Client: Which surface of the target, a DUF5659 domain-containing protein from candidate-phyla bacteria, does this antibody Fv cover?

The target sequence is: MTITMKQQELNTDYYLTSDLAIATALSLWQPIEEINKSNPRKAVFVFKKNKQLNELVEAYFRNELTVSPQTYFNQLRTIKSRLYSEDQT

The starting antibody is: VH: QVQLRESGPGLVKPSQTLSLTCTVSGDSITRGNLYWNWIRQRPGRGLEWIGYIHYSGDTDYNPSLRSRIAISLETAKNQLSLRLSSVSAADTAIYYCARGYTEFYYTPLYAKLDFWGQGTLVTVSS VL: DIQMTQSPSSLSASVGDRVTITCRASHNIYDALNWYQQKPGKAPKLLIYARNNLHSGVPSRFSGSGSRTDFTLTISSLQPEDFAAYYCQQVFGHNKTFGQGTRLEIK

Predicted starting complex, target first:
């Protein structure tokens, strides 16, 4: 059995990313806690770290995370819609 | 070992363009987890972040300087550059280049400036 | 822009003292805070990244704590080589702003 070594694990309460691709993938399993738009050109997706999230991030970067293409695309569209619309509710 | 070294003219006249080069040895500027930064320190003042560039073209700049900044990579020479246009005495500073490193699984939001050049003083004076 | 306010701007301390330096952010920066040390005439050196992660080769007497808007750098037992300027940097916003710095001097 092959043991995969993590490159490095940060001791943080959150996983923060501006990368829409990984944020879309992670959101299929874990909620986006917040989309922070304080920088209007570079939104930040906020996730709470937990064991599953860490495993998903690791799998994503190892190119081992698989999703349905339609499911991913629909989620990407949903998130893009949230990014480019003002909160009008 | 990773080393960064700034070079360029030490004296620039007002209204001209300040132009600096940072030569990187011991690492490749095209590695995906590296973000290449410029920082300056005006006399008697603290550190001021100027901007970064990533090999993919991802950039961000200090808004107060944004209209005057150009940061670029020269991959054939493993160099990054800074151009700052329309300089004045307020641009007199020590200029540093620095490597922003992020872990493979993280984004620039956790980037750390783990290697710095020794800095180069640029004086803006007639 | 996210402003970073360091406190104090300077302090005097003796070898062996416990020293704390604080940074306050104008906006929530979650864990996205780094600490640097700068000695006169030298480039800054990284101490701590992502709030509380000690950079390789940094002595264990340095530690970081806090979250969101309030952050602290602690030196548990001050050594002669620790007299320097200290800067925090937030990396959450697009403008990766530094605090104004804290000068730590020998008493």
């Amino acid at each position: 059995m092959t043991i995969t070594m993590k490159q490095q694990e940060l001791n943080t309460d959150y996983y923060l990313t501006s990368d829409l691709a990984i944020a879309t993938a992670l959101s299929l399993w874990q909620p986006i806690e917040e989309i922070n738009k304080s920088n209007p050109r570079k939104a930040v997706f906020v996730f709470k770290k937990n064991k599953q999230l860490n495993e998903l991030v690791e799998a994503y970067f190892r190119n081992e995370l698989t999703v349905s293409p339609q499911t991913y695309f629909n989620q990407l569209r949903t998130i893009k819609s949230r990014l480019y619309s003002e909160d009008q509710t | 070992q990773v080393q960064l070294r700034e070079s360029g003219p030490g004296l620039v006249k007002p209204s001209q363009t300040l132009s600096l080069t940072c030569t990187v040895s011991g690492d490749s500027i095209t590695r995906g987890n590296l973000y290449w930064n410029w920082i300056r320190q005006r006399p008697g003042r603290g550190l001021e972040w100027i901007g970064y560039i990533h090999y993919s073209g991802d950039t961000d700049y200090n808004p107060s300087l944004r209209s005057r900044i150009a940061i670029s990579l020269e991959t054939a020479k493993n160099q990054l550059s800074l151009r700052l246009s329309s300089v004045s005495a307020a641009d007199t500073a020590i200029y540093y280049c620095a490597r922003g490193y992020t872990e493979f699984y993280y984004t620039p939001l956790y980037a750390k400036l783990d290697f710095w050049g020794q800095g180069t003083l640029v004086t803006v004076s007639s | 822009d996210i402003q970073m306010t360091q406190s104090p701007s300077s302090l005097s301390a003796s070898v062996g003292d416990r020293v704390t330096i604080t940074c306050r952010a104008s906006h929530n920066i979650y864990d996205a805070l780094n600490w640097y040390q700068q000695k006169p005439g030298k480039a800054p050196k990284l101490l701590i990244y992502a709030r509380n992660n000690l950079h390789s080769g940094v002595p264990s007497r340095f530690s970081g704590s806090g979250s969101r808007t309030d952050f602290t750098l602690t030196i548990s037992s001050l050594q002669p080589e620790d007299f320097a300027a200290y800067y925090c940097q937030q990396v959450f916003g697009h403008n990766k702003t530094f605090g104004q710095g804290t000068r730590l001097e020998i008493k």

Consultant: It covers the target's loop from Leu10 to Asp13 and a sheet face bearing Tyr14, Leu16, Glu34, Asn36 and Val44, and reaches Phe61 on a helix. All structures and outcomes here are computed, not measured in an assay. Numbering is sequential along each chain, not an antibody scheme. I label antibody residues heavy-chain or light-chain; the others belong to the target. Each mutant is built on and compared with the best design so far, the reference.

Client: What happens with heavy-chain p.Asp58Gly and p.Tyr110Ser?

Consultant: The pair is predicted to be tolerated, with no gain, so the reference stays. Glycine gives up a salt bridge to Lys42, and serine loses the tyrosine's packing against Leu16 and hydrogen bond to the Tyr14 backbone. The contacts don't explain why this costs so little.

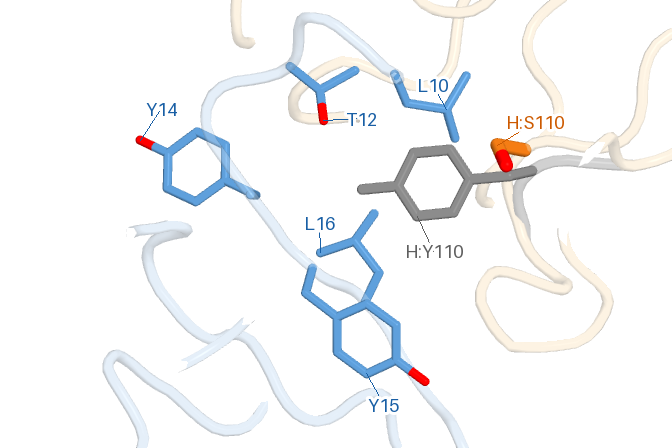
Heavy-chain p.Tyr110Ser near target Tyr14 and Leu16, with the old side chain gray, the new one orange and target residues blue. The close-ups each come from a single predicted structure, whose polar contacts are dashed; some don't hold up in repeat predictions, and the text doesn't count them.

Client: And heavy-chain p.Tyr52Arg with light-chain p.Asp31Tyr?

Consultant: The modelled interaction gets weaker. Arginine brings a positive charge near Lys42. The new tyrosine lies against Thr12, Tyr14 and Leu16 but lacks the aspartate's bond to the Asp13 backbone, while heavy-chain Tyr110 and light-chain Arg68 lose hydrogen bonds to Tyr14. Repulsion or lost bonding could be responsible.

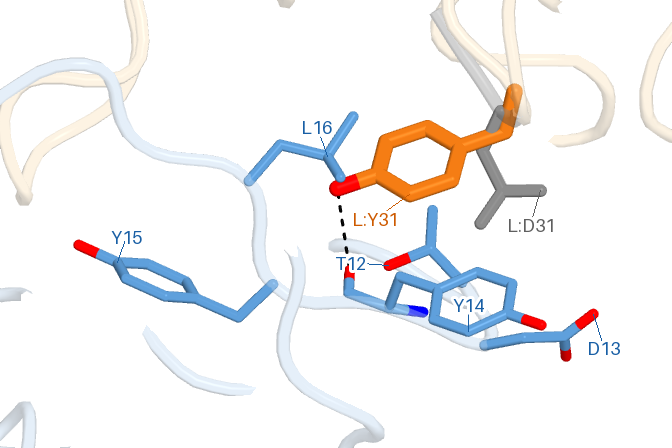
Light-chain p.Asp31Tyr beside target Thr12, Asp13 and Tyr14.

Client: What about heavy-chain p.Phe104Glu and p.Leu109Phe?

Consultant: This is computed to be favorable and becomes the reference. The old phenylalanine only grazes Phe61, whereas glutamate rests against Leu10 and Tyr15 and forms a salt bridge with Lys49. Heavy-chain Phe109 covers Leu16, Thr17 and Val44 as leucine does, with a larger nonpolar surface. Either mutation could supply the gain.

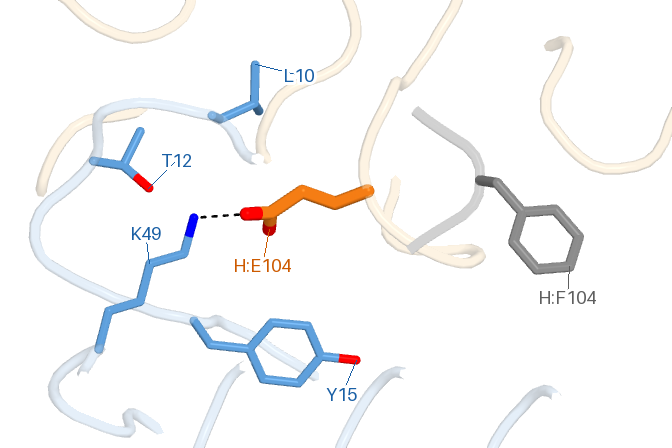
Heavy-chain p.Phe104Glu near target Leu10, Tyr15 and Lys49, with the old binder overlaid on the new pose.

Client: How do light-chain p.Asp31Pro and p.Asn53Asp fare?

Consultant: They are predicted to destabilize the complex severely, leaving no reliable pose. The original residues hydrogen-bond to the backbone at Asn11, Asp13 and Tyr14. Proline may distort its loop, but that is only an inference.

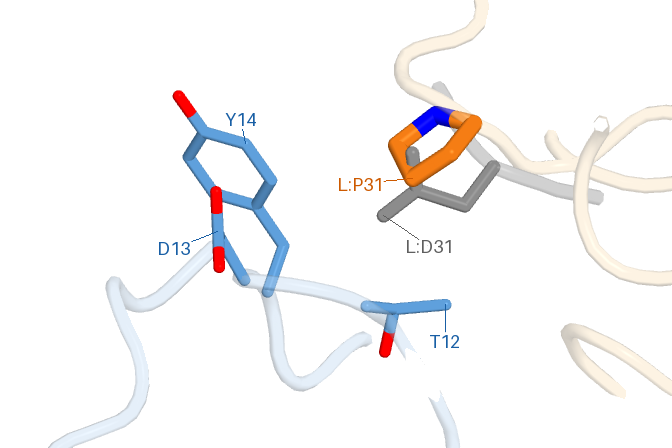
Light-chain p.Asp31Pro with target Thr12, Asp13 and Tyr14.

Client: And heavy-chain p.Phe109His with light-chain p.Phe92Lys?

Consultant: That mutant is computed to be unfavorable. Histidine keeps the packing and adds a hydrogen bond to Ser18. Lysine gains a salt bridge to Glu34 but lets go of Asn36 and Val44. The patch around Leu16 and Val44 seems to prefer nonpolar cover to new polar bonds.

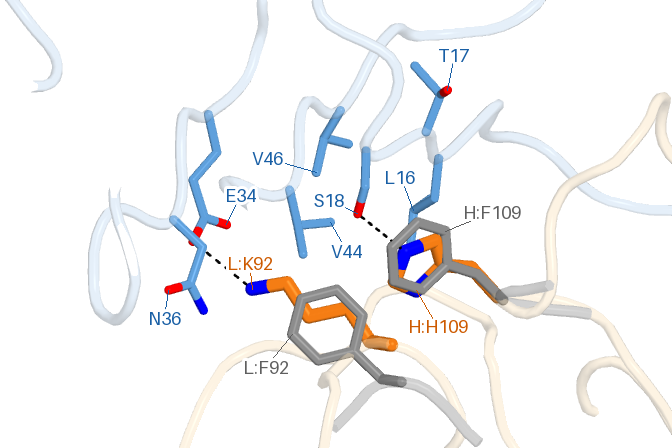
Heavy-chain p.Phe109His and light-chain p.Phe92Lys near target Leu16, Ser18, Glu34 and Val44.

Client: What do light-chain p.Tyr49Ser and p.Asn52Phe do?

Consultant: The modelled interaction is about unchanged, and neither is kept. Serine loses the tyrosine's contact with Leu10, while phenylalanine merely brushes Asn11, as asparagine does. Gains elsewhere, including a salt bridge from heavy-chain Asp60 to Lys42, may offset the losses.

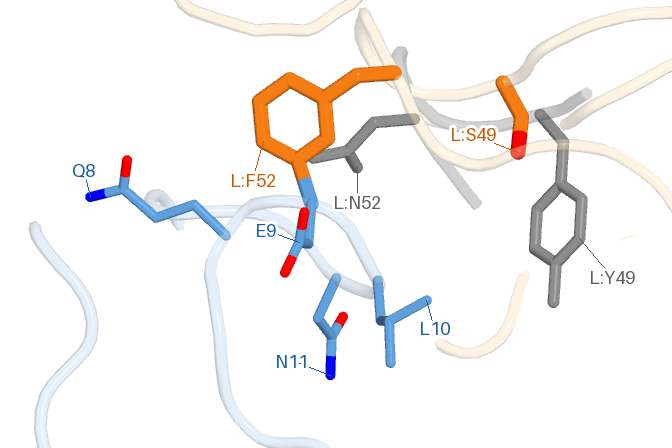
Light-chain p.Tyr49Ser and p.Asn52Phe beside target Leu10 and Asn11.

Client: What about heavy-chain p.Tyr105Gly with light-chain p.Arg51Lys?

Consultant: These are predicted to be tolerated, without displacing the reference. Glycine trades ring packing against Phe61 for a backbone hydrogen bond to Tyr15. Lysine preserves the positive charge and the salt bridge to Asp13, though not the bond to the Asn11 backbone.

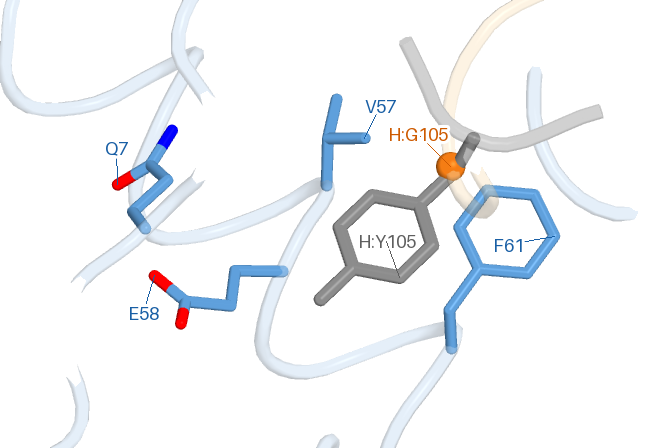
Heavy-chain p.Tyr105Gly near target Val57, Glu58 and Phe61.

Client: And light-chain p.Asn52Asp with p.Phe92Trp?

Consultant: The pair is predicted to be very damaging, and the antibody cannot be placed with confidence. The asparagine hardly reaches Asn11, whereas the phenylalanine sits on Leu16, Asn36 and Val44. Extra bulk there, or the added charge, might be the cause.

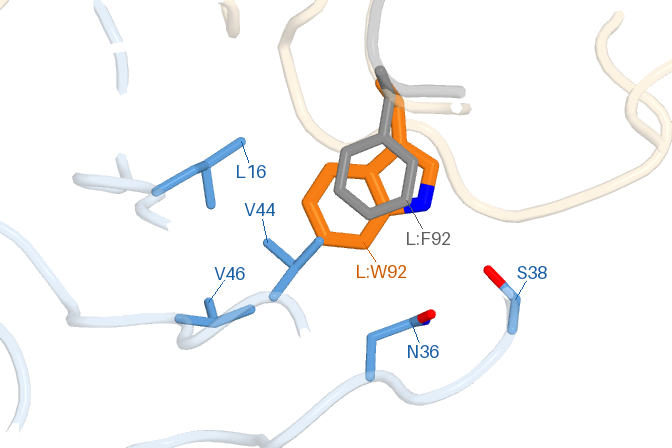
Light-chain p.Phe92Trp with target Leu16, Asn36 and Val44.

Client: Suppose light-chain p.Phe92Trp comes with heavy-chain p.Tyr106Asp?

Consultant: The modelled interaction gets much weaker. Tryptophan retains the phenylalanine's partners and adds Val46, but light-chain Tyr30 loses its hydrogen bond to Asn36. Aspartate gives up the tyrosine's packing against Phe61 and only skims Tyr15. Both tryptophan mutants fare badly, which suggests a poor fit, although neither isolates it.

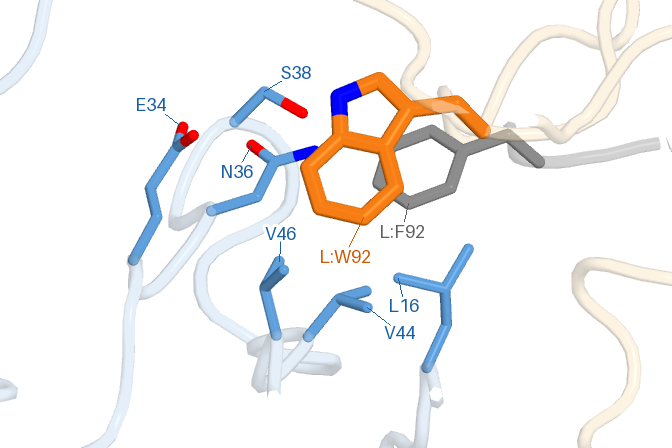
Light-chain p.Phe92Trp among target Leu16, Glu34, Asn36, Val44 and Val46.

Client: How about heavy-chain p.Tyr110Trp with light-chain p.Asp31Ala?

Consultant: This is computed to be strongly unfavorable. Tryptophan still lies against Leu10, Thr12 and Leu16 but loses the hydrogen bond to the Tyr14 backbone. Alanine makes no lasting contact, so the aspartate's bonds to the Asp13 and Tyr14 backbone go too. Losing these bonds together may be what hurts.

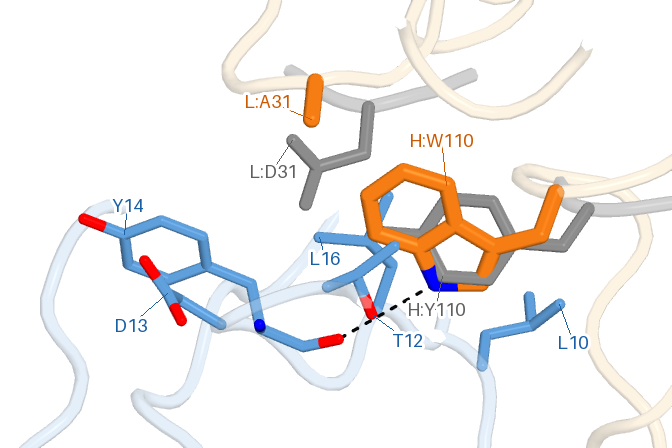
Heavy-chain p.Tyr110Trp and light-chain p.Asp31Ala near target Thr12, Asp13 and Tyr14.

Client: And heavy-chain p.Tyr110Phe with light-chain p.Asp31Phe?

Consultant: They are predicted to destabilize the complex. Lacking its hydroxyl, the heavy-chain ring only grazes Leu16. The light-chain ring settles against Thr12, Tyr14 and Leu16, but the backbone hydrogen bonds from both positions disappear. Nonpolar packing apparently doesn't replace them.

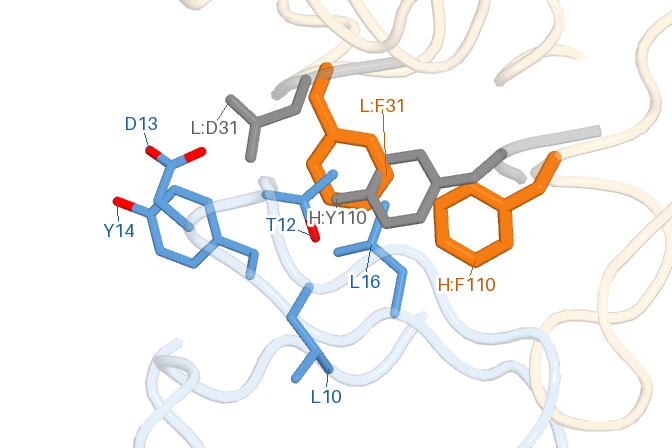
Heavy-chain p.Tyr110Phe and light-chain p.Asp31Phe near target Thr12, Tyr14 and Leu16.

Client: What comes of heavy-chain p.Thr107Val with light-chain p.Asn53Tyr?

Consultant: That combination is predicted to be highly damaging. Valine has no hydroxyl and loses threonine's bond to the Leu16 backbone. Tyrosine keeps the bond to the Asn11 backbone and leans on Asn11 and Leu10, while heavy-chain Glu104 leaves Leu10. These shifts don't clearly explain so large a drop.

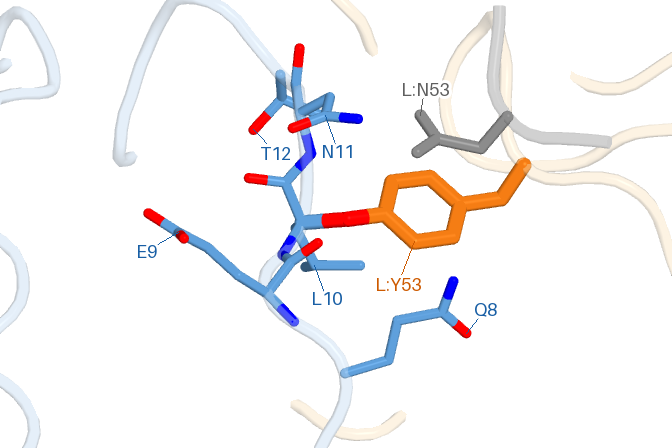
Light-chain p.Asn53Tyr beside target Leu10 and Asn11.

Client: What about light-chain p.Tyr49Arg and p.His55Gln?

Consultant: The modelled interaction gets stronger, making this the reference. Arginine rests on Leu10 as tyrosine does, and neither histidine nor glutamine steadily touches the target. Heavy-chain Glu104 leaves Leu10 and Lys49 for Phe61, while heavy-chain Tyr105 and Tyr106 gain hydrogen bonds to Tyr15 and Leu10, respectively. The benefit may therefore be indirect.

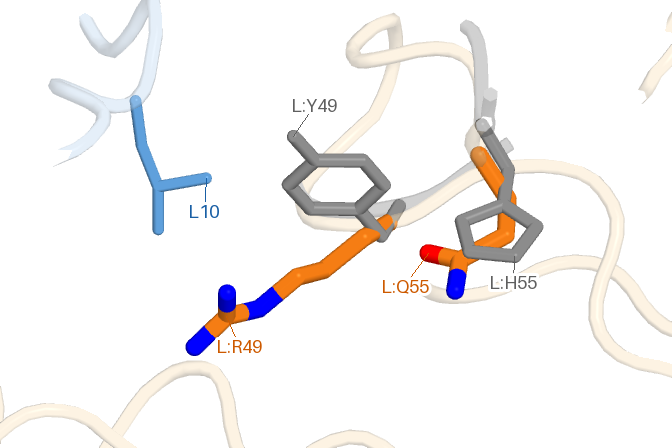
Light-chain p.Tyr49Arg and p.His55Gln with target Leu10.

Client: And heavy-chain p.Thr107Tyr with light-chain p.Arg49Tyr?

Consultant: The pair is predicted to be advantageous and is carried forward. The restored light-chain tyrosine keeps the Leu10 contact. The threonine already lacks a steady contact in the reference, and its replacement makes none. Heavy-chain Glu103 gains packing against Leu10 while heavy-chain Arg66 no longer sits near the like-charged Arg41, but no direct contact explains the gain.

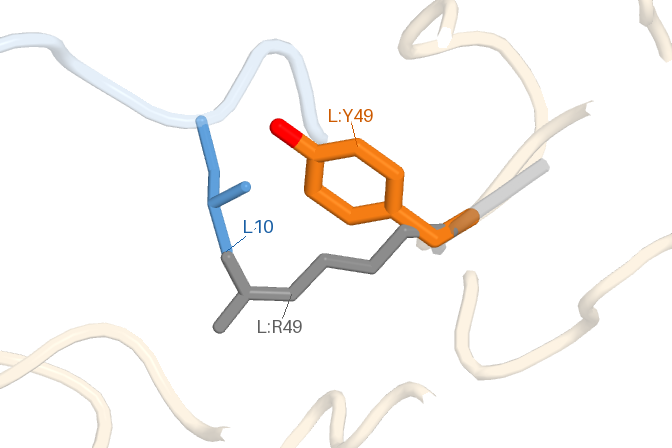
Light-chain p.Arg49Tyr beside target Leu10.

Client: How do light-chain p.Tyr30Asn and p.Arg51Phe fare?

Consultant: They are computed to be very unfavorable, with no dependable pose. In the reference, the tyrosine spans Tyr14, Leu16 and Val46 and hydrogen-bonds to Glu34 and Asn36, while the arginine pairs with Asp13. Asparagine is probably too short for that role, and phenylalanine cannot form a salt bridge.

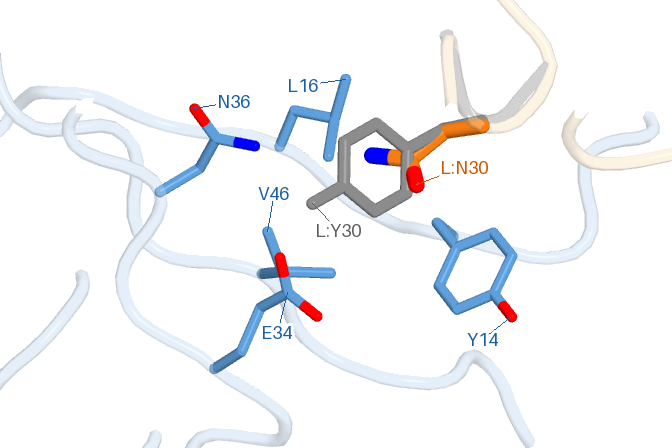
Light-chain p.Tyr30Asn overlaid on the earlier design's pose, near target Tyr14, Glu34 and Asn36.

Client: What about heavy-chain p.Pro108Tyr with light-chain p.Asn53Ala?

Consultant: The modelled interaction gets weaker. Proline only brushes Lys42, and tyrosine finds no steady partner. Alanine loses the asparagine's packing and backbone hydrogen bond at Asn11, although light-chain Asn52 picks up such a bond. That exchange, or a less rigid heavy-chain loop, could be the cost.

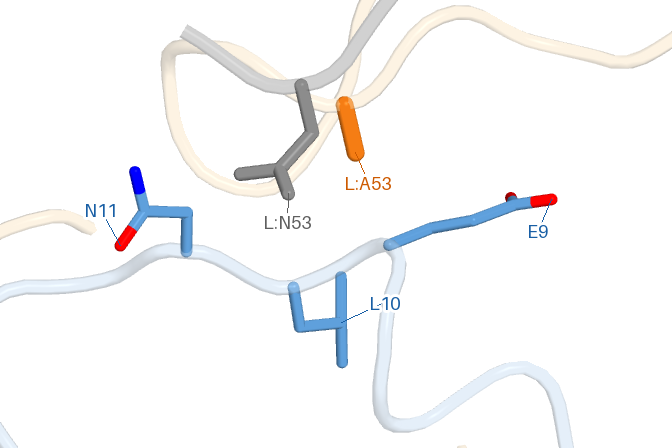
Light-chain p.Asn53Ala near target Glu9, Leu10 and Asn11.

Client: And light-chain p.Tyr49Pro with p.Phe92Arg?

Consultant: These are predicted to destabilize the complex greatly, and no trustworthy pose emerges. They remove the rings that lie on Leu10 and on Leu16, Asn36 and Val44. Proline may disturb the framework, and arginine would bring charge to a largely nonpolar patch.

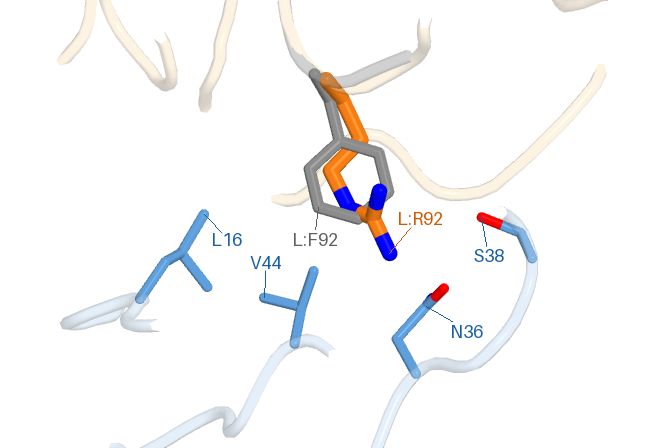
Light-chain p.Phe92Arg overlaid on the earlier design's pose, near target Leu16, Asn36 and Val44.

Client: Which design is best overall?

Consultant: The one with heavy-chain p.Phe104Glu, p.Thr107Tyr and p.Leu109Phe plus light-chain p.His55Gln. Its predicted interaction is far more favorable than the starting antibody's, and its interface is modelled with confidence.

Its sequence is: VH: QVQLRESGPGLVKPSQTLSLTCTVSGDSITRGNLYWNWIRQRPGRGLEWIGYIHYSGDTDYNPSLRSRIAISLETAKNQLSLRLSSVSAADTAIYYCARGYTEEYYYPFYAKLDFWGQGTLVTVSS VL: DIQMTQSPSSLSASVGDRVTITCRASHNIYDALNWYQQKPGKAPKLLIYARNNLQSGVPSRFSGSGSRTDFTLTISSLQPEDFAAYYCQQVFGHNKTFGQGTRLEIK

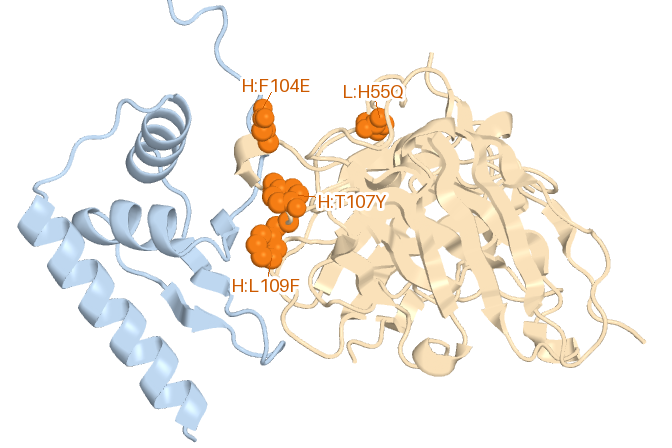
The whole final complex, with the target pale blue, the binder pale orange and side chains that differ from the start as orange spheres.

Client: So what does this target want from a binder?

Consultant: The predictions favor aromatic cover over Leu16 and Val44, from heavy-chain Phe109 and light-chain Phe92, with light-chain Tyr30 supplying both a ring and hydrogen bonds to Glu34 and Asn36. Along the backbone from Asn11 to Tyr14, they favor hydrogen-bonding side chains: light-chain Asp31 and Asn53, and heavy-chain Tyr110, though one mutant tolerates losing that tyrosine. A positive charge at light-chain position 51 suits Asp13. Heavy-chain Tyr106 and light-chain Tyr49 cover Leu10, with the latter fairly open to change, as is heavy-chain Tyr105 on the helix.

Because the mutations come in pairs, lessons about single positions remain inferences. With that caution, the predictions argue against charge or extra bulk at light-chain position 92, proline at light-chain positions 31 and 49, and trading hydrogen bonds to the target's backbone for nonpolar packing alone.